Scientist: The target is bacterial UDP-N-acetylmuramoyl-L-alanyl-D-glutamate--2,6-diaminopimelate ligase.

Target sequence: MAGQLFTVVVDYAHTEDALVRLLTAAEALKVGRIITVFGCGGDRDRGKRPKMGAAAVRYSDVVILTSDNPRTEDPHAILDQVEGGVIEALQQRPHVQYRKIADRRQAIEEAVREACSTDMVLIAGKGHEDYQIVGTEKLHFDDREVARSAIQRLGIEI

Starting minibinder: RKRRSHNLIILRAKHDDGSWIFIEIDPNHVKAIMVDPDGNEFEIDADGEDFDEEEIEIVIEILKELKKENPAQAKLFDYLIEQLEELLQ

The predicted pose of the binder on its target:
Amino acid sequence: MAGQLFTVVVDYAHTEDALVRLLTAAEALKVGRIITVFGCGGDRDRGKRPKMGAAAVRYSDVVILTSDNPRTEDPHAILDQVEGGVIEALQQRPHVQYRKIADRRQAIEEAVREACSTDMVLIAGKGHEDYQIVGTEKLHFDDREVARSAIQRLGIEI
Amino acid sequence: RKRRSHNLIILRAKHDDGSWIFIEIDPNHVKAIMVDPDGNEFEIDADGEDFDEEEIEIVIEILKELKKENPAQAKLFDYLIEQLEELLQ
């Protein structure tokens, strides 16, 4: 028997076009589900927020909306604007599972814990960045470290 | 090679005999950890311009074996093998 195998992808995609390209490449490779973790940055173009939310729903089986770099904006306000696009797209694809989890570490941990064999977890927005900008401060946060730790904990808990 | 738009790809596989494999690939780093059923660990951790061709070839062979064991995911394994083969050029 083949055992349990899933994939986690950490990518820099932070625009609608980049996210769509990532998701369509993943669709070409996947067998199971696509589980997408993403968010939008603060103090940046707000017009992309609902578009990215809609794209995530259009191309994923599970969508987990979380924080990227909120900067000086209220993180929940950013999530609400992205969620507007998510909710609109869910009208067309109501079977897509959706969660809003502001804490990015928790969002990644839940995505990895949910993954089944042949699933692909896509963690978009930061790529190799090792910080999260909250206000004017860069706080250490690395998607890669969080994903590695979450995957290793699955081995221990089994 | 020069121009690779790349993301980090992490693959985790667990076999029925209790062995498991963790593989991590990005443009500058290849890491593989393999644990046999007795708990013995083998690790490859190659970064930067110090890619050891023999280590990369070992990871490619591991991926080929995983492909044989998981034929439904052959496209994924072919993609990963191609990424690693580009590092050898």

Colleague: Every structure and binding outcome here is predicted from a modeled interface, not measured.

Scientist: What does the swap I9->R do in the binder's first strand?

Colleague: I9 grazes target T7, V8 and V9. The swap is predicted to be strongly deleterious, so the starting design remains the incumbent, our best so far. Arginine only brushes target V8, V9 and L29, and its charge probably suits these nonpolar neighbors poorly.

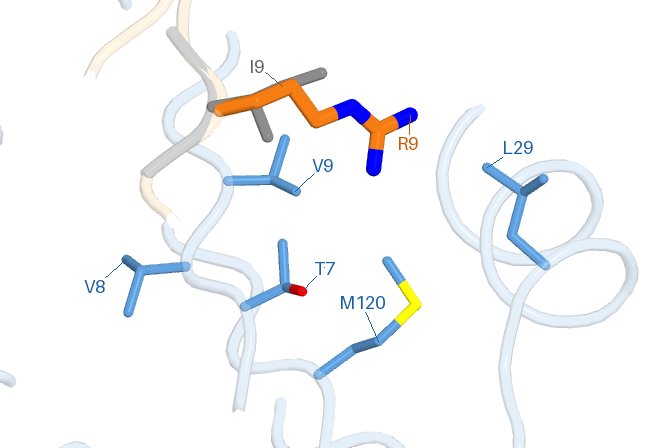
I9->R beside target T7, V8, V9 and L29, with the old side chain gray, the new one orange and target residues blue. Here and below, any dashes link polar atoms that lie close in one sampled model; only those that persist from model to model count as bonds in the text.

Scientist: And R12->V, along that strand?

Colleague: R12 pairs backbones with target F6 and rests against F6 and I151. Predicted affinity increases, making this variant the incumbent. Valine keeps those contacts, while binder K14 gains a hydrogen bond to target I151's backbone and nearby packing shifts. A compact, strand-favoring side chain may suit this hydrophobic patch better.

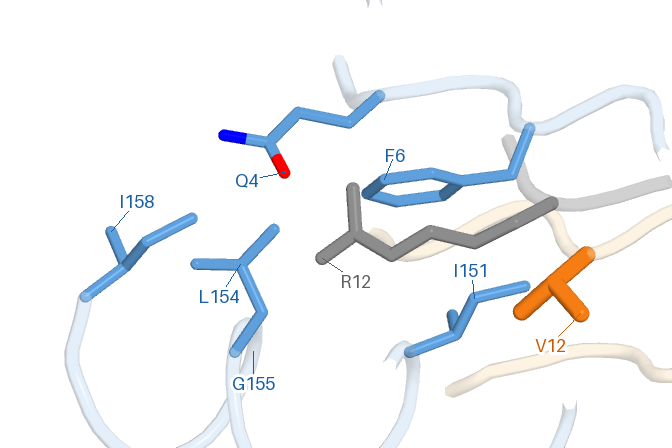
R12->V near target F6 and I151.

Scientist: What about E41->K in the fourth strand?

Colleague: E41 has no consistent target contact. Predicted affinity is much higher, so K41 joins V12 in the incumbent. Lysine just reaches target E157, and binder I10, L11 and V12 gain packing on target I151, L5 and I156, respectively, though other contacts go. Reversing the charge near an acidic residue may help, but so light a touch hardly explains the size of the gain.

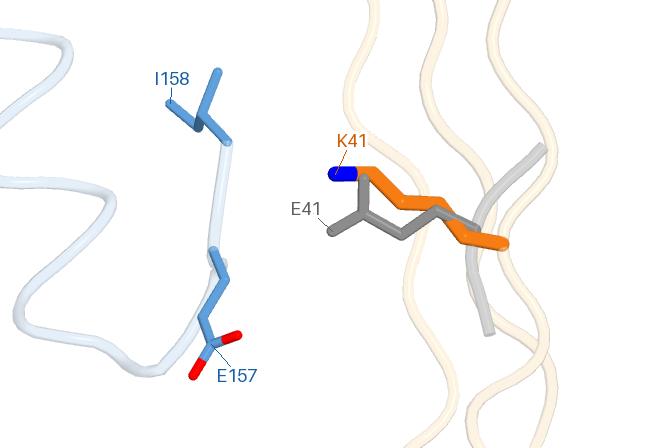
E41->K near target E157 and I158, with the old binder overlaid on the new pose.

Scientist: How does R3->H fare in the binder's opening loop?

Colleague: R3 makes no lasting contact with the target. The swap is predicted to be neutral and is not kept. Histidine makes none either, which likely explains it.

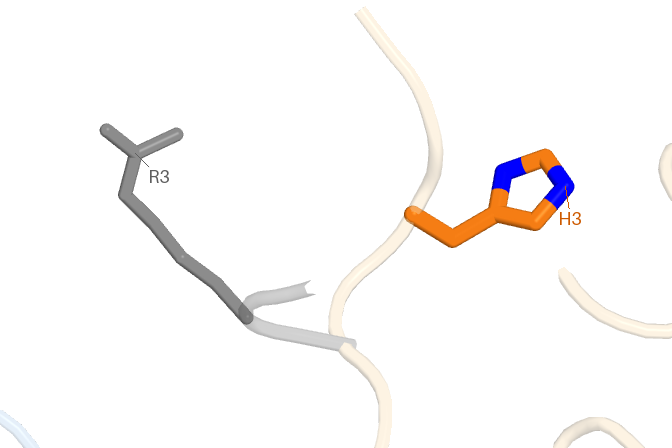
R3->H, with the old binder overlaid on the new pose and no target residue close enough to draw.

Scientist: And N7->S in the same loop?

Colleague: N7 lies against target V9 and hydrogen-bonds to D11. Predicted affinity holds level, so N7 stays. Serine loses the packing but keeps the bond, perhaps the more useful interaction.

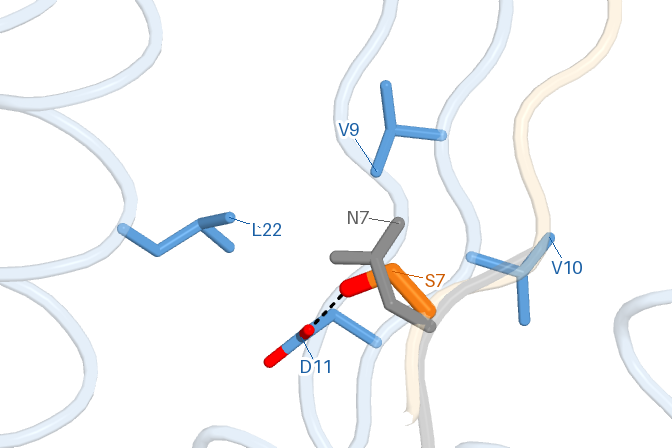
N7->S beside target V9 and D11.

Scientist: What happens with F22->Y in the second strand?

Colleague: F22 nestles against target I151, I156 and I158. The predicted effect is negligible, and the incumbent stands. Tyrosine meets all three, suggesting that the ring does the work and the hydroxyl adds little.

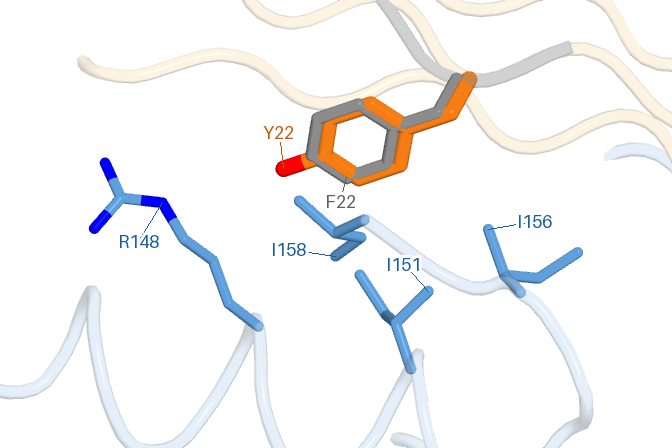
F22->Y among target I151, I156 and I158.

Scientist: Back in the first strand, what of I10->L?

Colleague: I10 pairs backbones with target V8 and contacts I151. This is predicted to be neutral, so isoleucine remains. Leucine preserves both interactions and adds packing on target V8; either hydrophobic shape seems to fit.

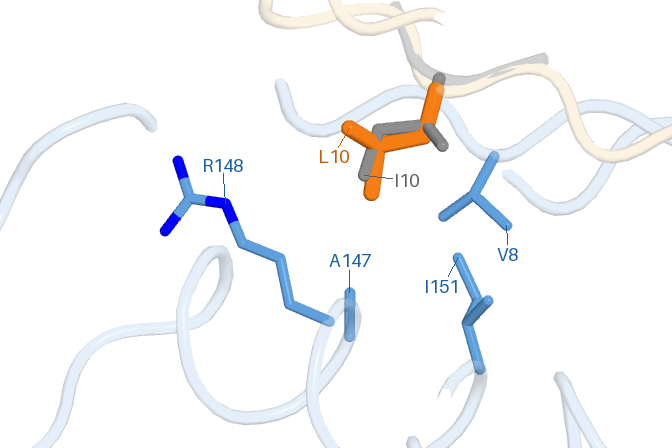
I10->L near target V8 and I151.

Scientist: And the loop swap H6->N?

Colleague: H6 skims target H128. Predicted affinity is about the same, and H6 is retained. Asparagine brushes target Y12 and H128, probably too lightly to matter.

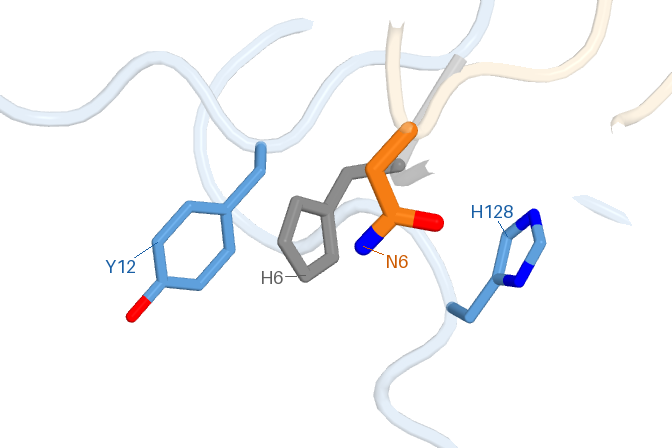
H6->N beside target Y12 and H128.

Scientist: What about A72->T, between the binder's helices?

Colleague: A72 only just meets target V31. The swap is predicted to be neutral, leaving the incumbent alone. Threonine has the same glancing contact, so its extra bulk apparently goes unused.

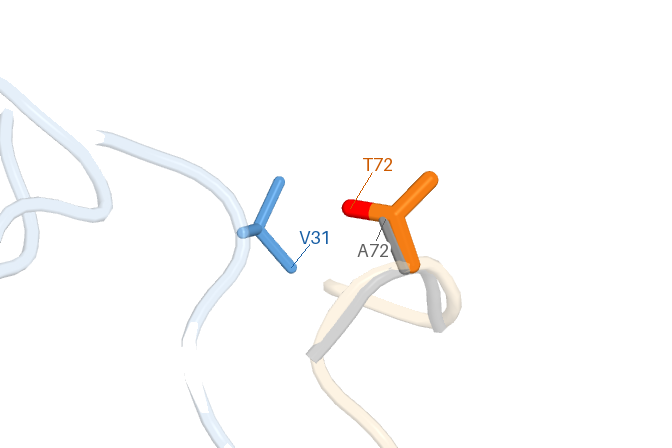
A72->T near target V31.

Scientist: Next door, what does Q73->L do?

Colleague: Q73 leans on target V31 and T118. Predicted affinity hardly moves, so glutamine stays. Leucine holds both contacts and adds target L5, suggesting that extra hydrophobic packing here counts for little.

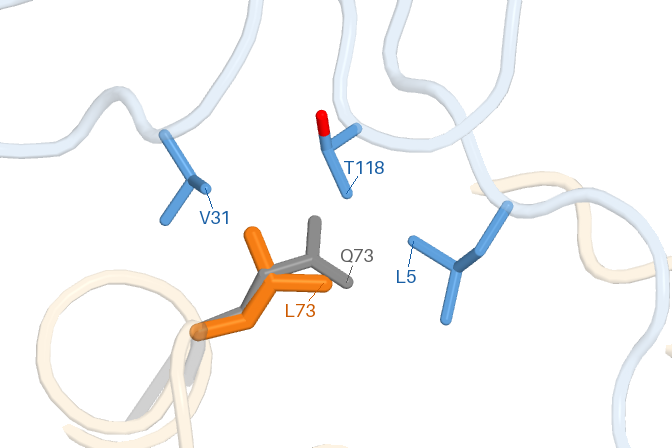
Q73->L beside target L5, V31 and T118.

Scientist: How about I9->F in the first strand?

Colleague: The incumbent's I9 lightly touches target V8 and V9. The predicted effect is neutral, and the swap is dropped. Phenylalanine settles against target T7, V9 and M120. Since a large ring fits, arginine's trouble was more plausibly charge than size.

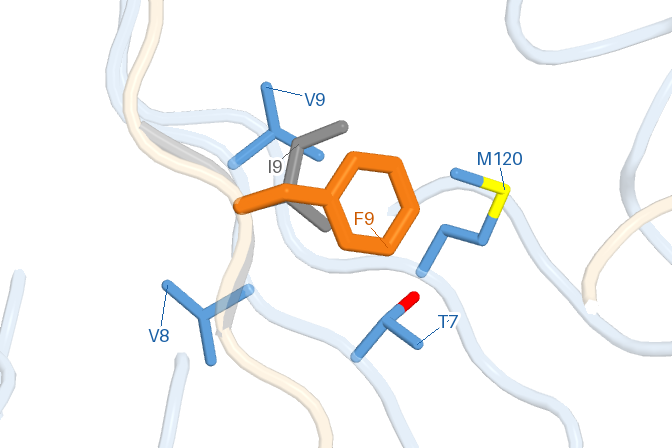
I9->F near target T7, V9 and M120.

Scientist: And E69->R in the first helix?

Colleague: E69 grazes target M1. Predicted affinity is essentially unchanged, so E69 remains. Arginine finds no steady partner, which may be why this charge reversal differs from the one at binder position 41.

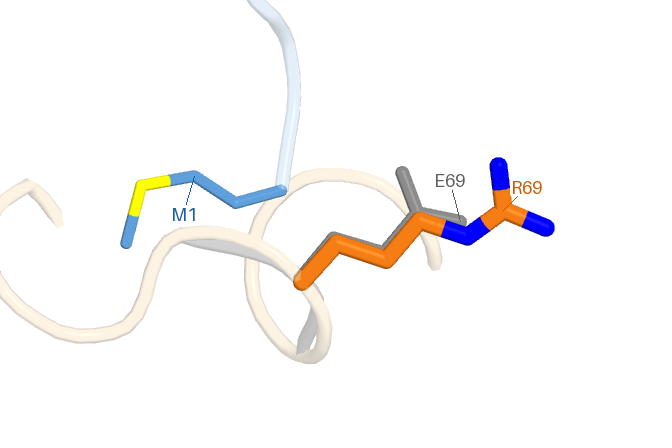
E69->R near target M1.

Scientist: What does Q73->V give?

Colleague: Glutamine again starts against target V31 and T118. The swap is predicted to be neutral and is set aside. Valine keeps only T118. Binder K75 gains target L29 while binder L11 loses target L5, so the changes may offset each other.

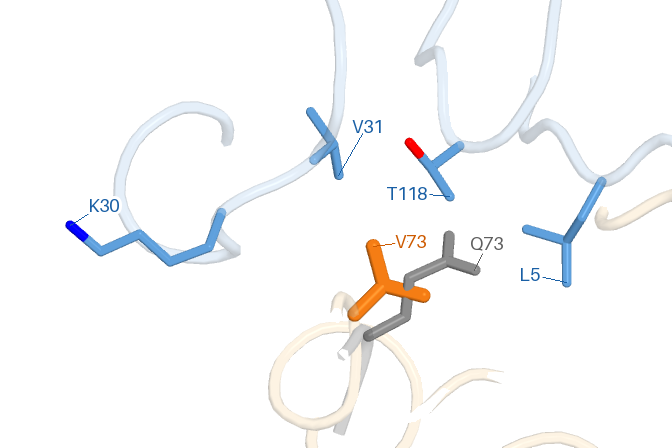
Q73->V beside target L5, V31 and T118.

Scientist: And Q73->N?

Colleague: This shortens the side chain that rests on target V31 and T118. Predicted affinity is similar, and Q73 stays. Asparagine merely skims those two and target L5, implying that close packing here is dispensable.

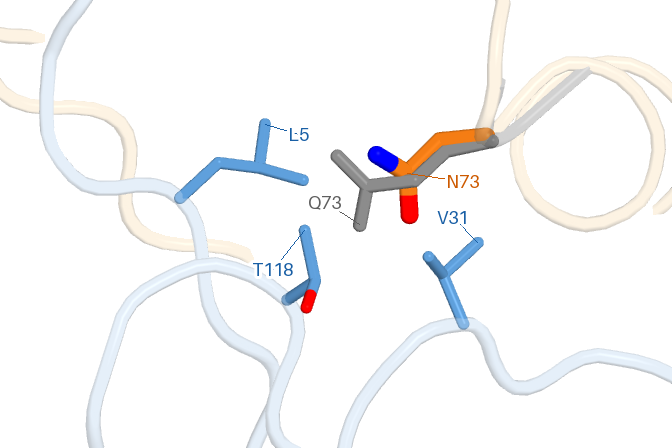
Q73->N near target L5, V31 and T118.

Scientist: What about H15->W in the first strand?

Colleague: H15 contacts target M1 and A2 and hydrogen-bonds to A2's backbone. The predicted effect is negligible, so the incumbent holds. Tryptophan trades all that for packing on target G3; the target's terminus may be too adaptable to demand one arrangement.

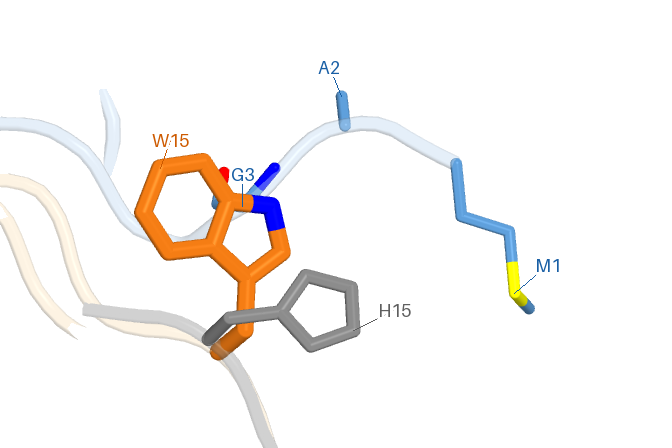
H15->W beside target M1, A2 and G3.

Scientist: How does E24->Y fare in the second strand?

Colleague: E24 forms a salt bridge with target R148. Predicted affinity decreases, so glutamate is kept. Tyrosine lies against R148 but cannot pair with its charge, the likely cost. Binder W20 gains target I158, but binder L11 and L76 lose target T7 and binder F22 loses target I156, which could also contribute.

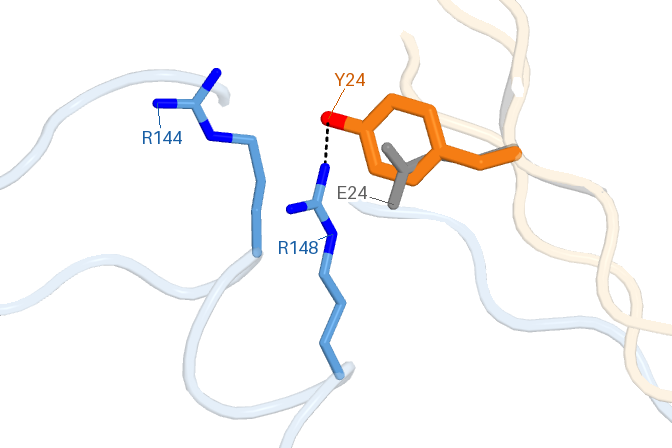
E24->Y near target R144 and R148.

Scientist: And W20->M on that strand?

Colleague: W20 sits against target I156 and E157. The swap is predicted to be neutral and is not adopted. Methionine retains I156, while binder I33 and V35 pick up target E157, possibly compensating for the missing ring.

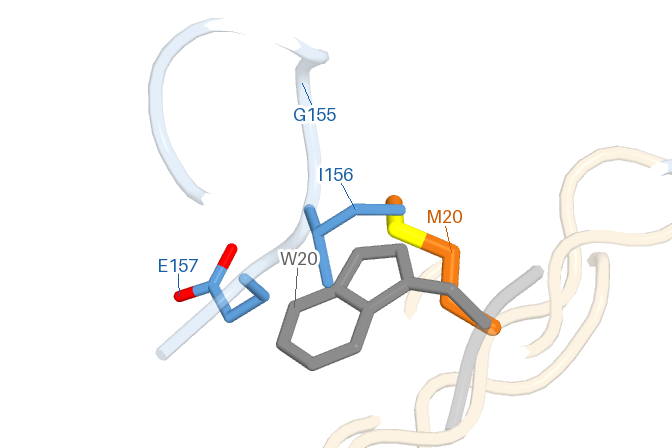
W20->M beside target I156 and E157.

Scientist: Which design comes out best overall?

Colleague: The incumbent carrying R12->V and E41->K, whose predicted affinity is far higher than the starting design's.

Final sequence: RKRRSHNLIILVAKHDDGSWIFIEIDPNHVKAIMVDPDGNKFEIDADGEDFDEEEIEIVIEILKELKKENPAQAKLFDYLIEQLEELLQ

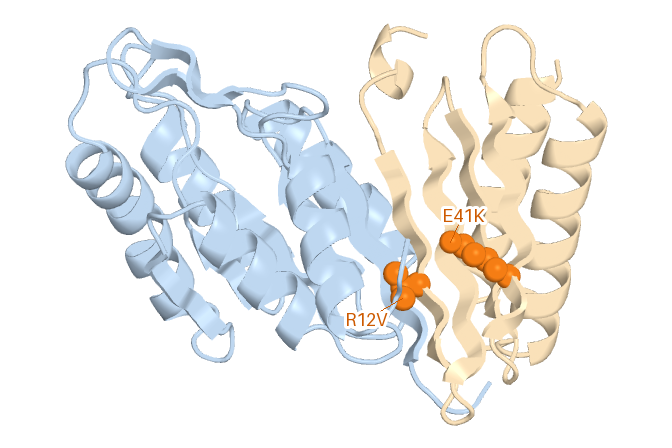
The final complex, with the target pale blue, the binder pale orange, and the R12->V and E41->K side chains as orange spheres.

Scientist: So what does this target want from a binder?

Colleague: The predictions favor a strand that pairs with the target's own: binder L8, I10, V12 and K14 make backbone hydrogen bonds to target V10, V8, F6 and Q4, respectively. Hydrophobic side chains cover the target's patch of F6, I151, I156 and I158. There, valine is preferred to arginine at binder position 12, while 10 accepts isoleucine or leucine, 22 phenylalanine or tyrosine, and 20 tryptophan or methionine.

Around that core, they favor complementary charges: glutamate at binder position 24 for target R148, and lysine rather than glutamate at 41, near target E157. They disfavor trading that salt bridge for tyrosine, or placing arginine at binder position 9, where nonpolar side chains fit. The swaps tried in the binder's loops and at positions 15 and 69 make little predicted difference, and added contacts alone do not ensure higher predicted affinity.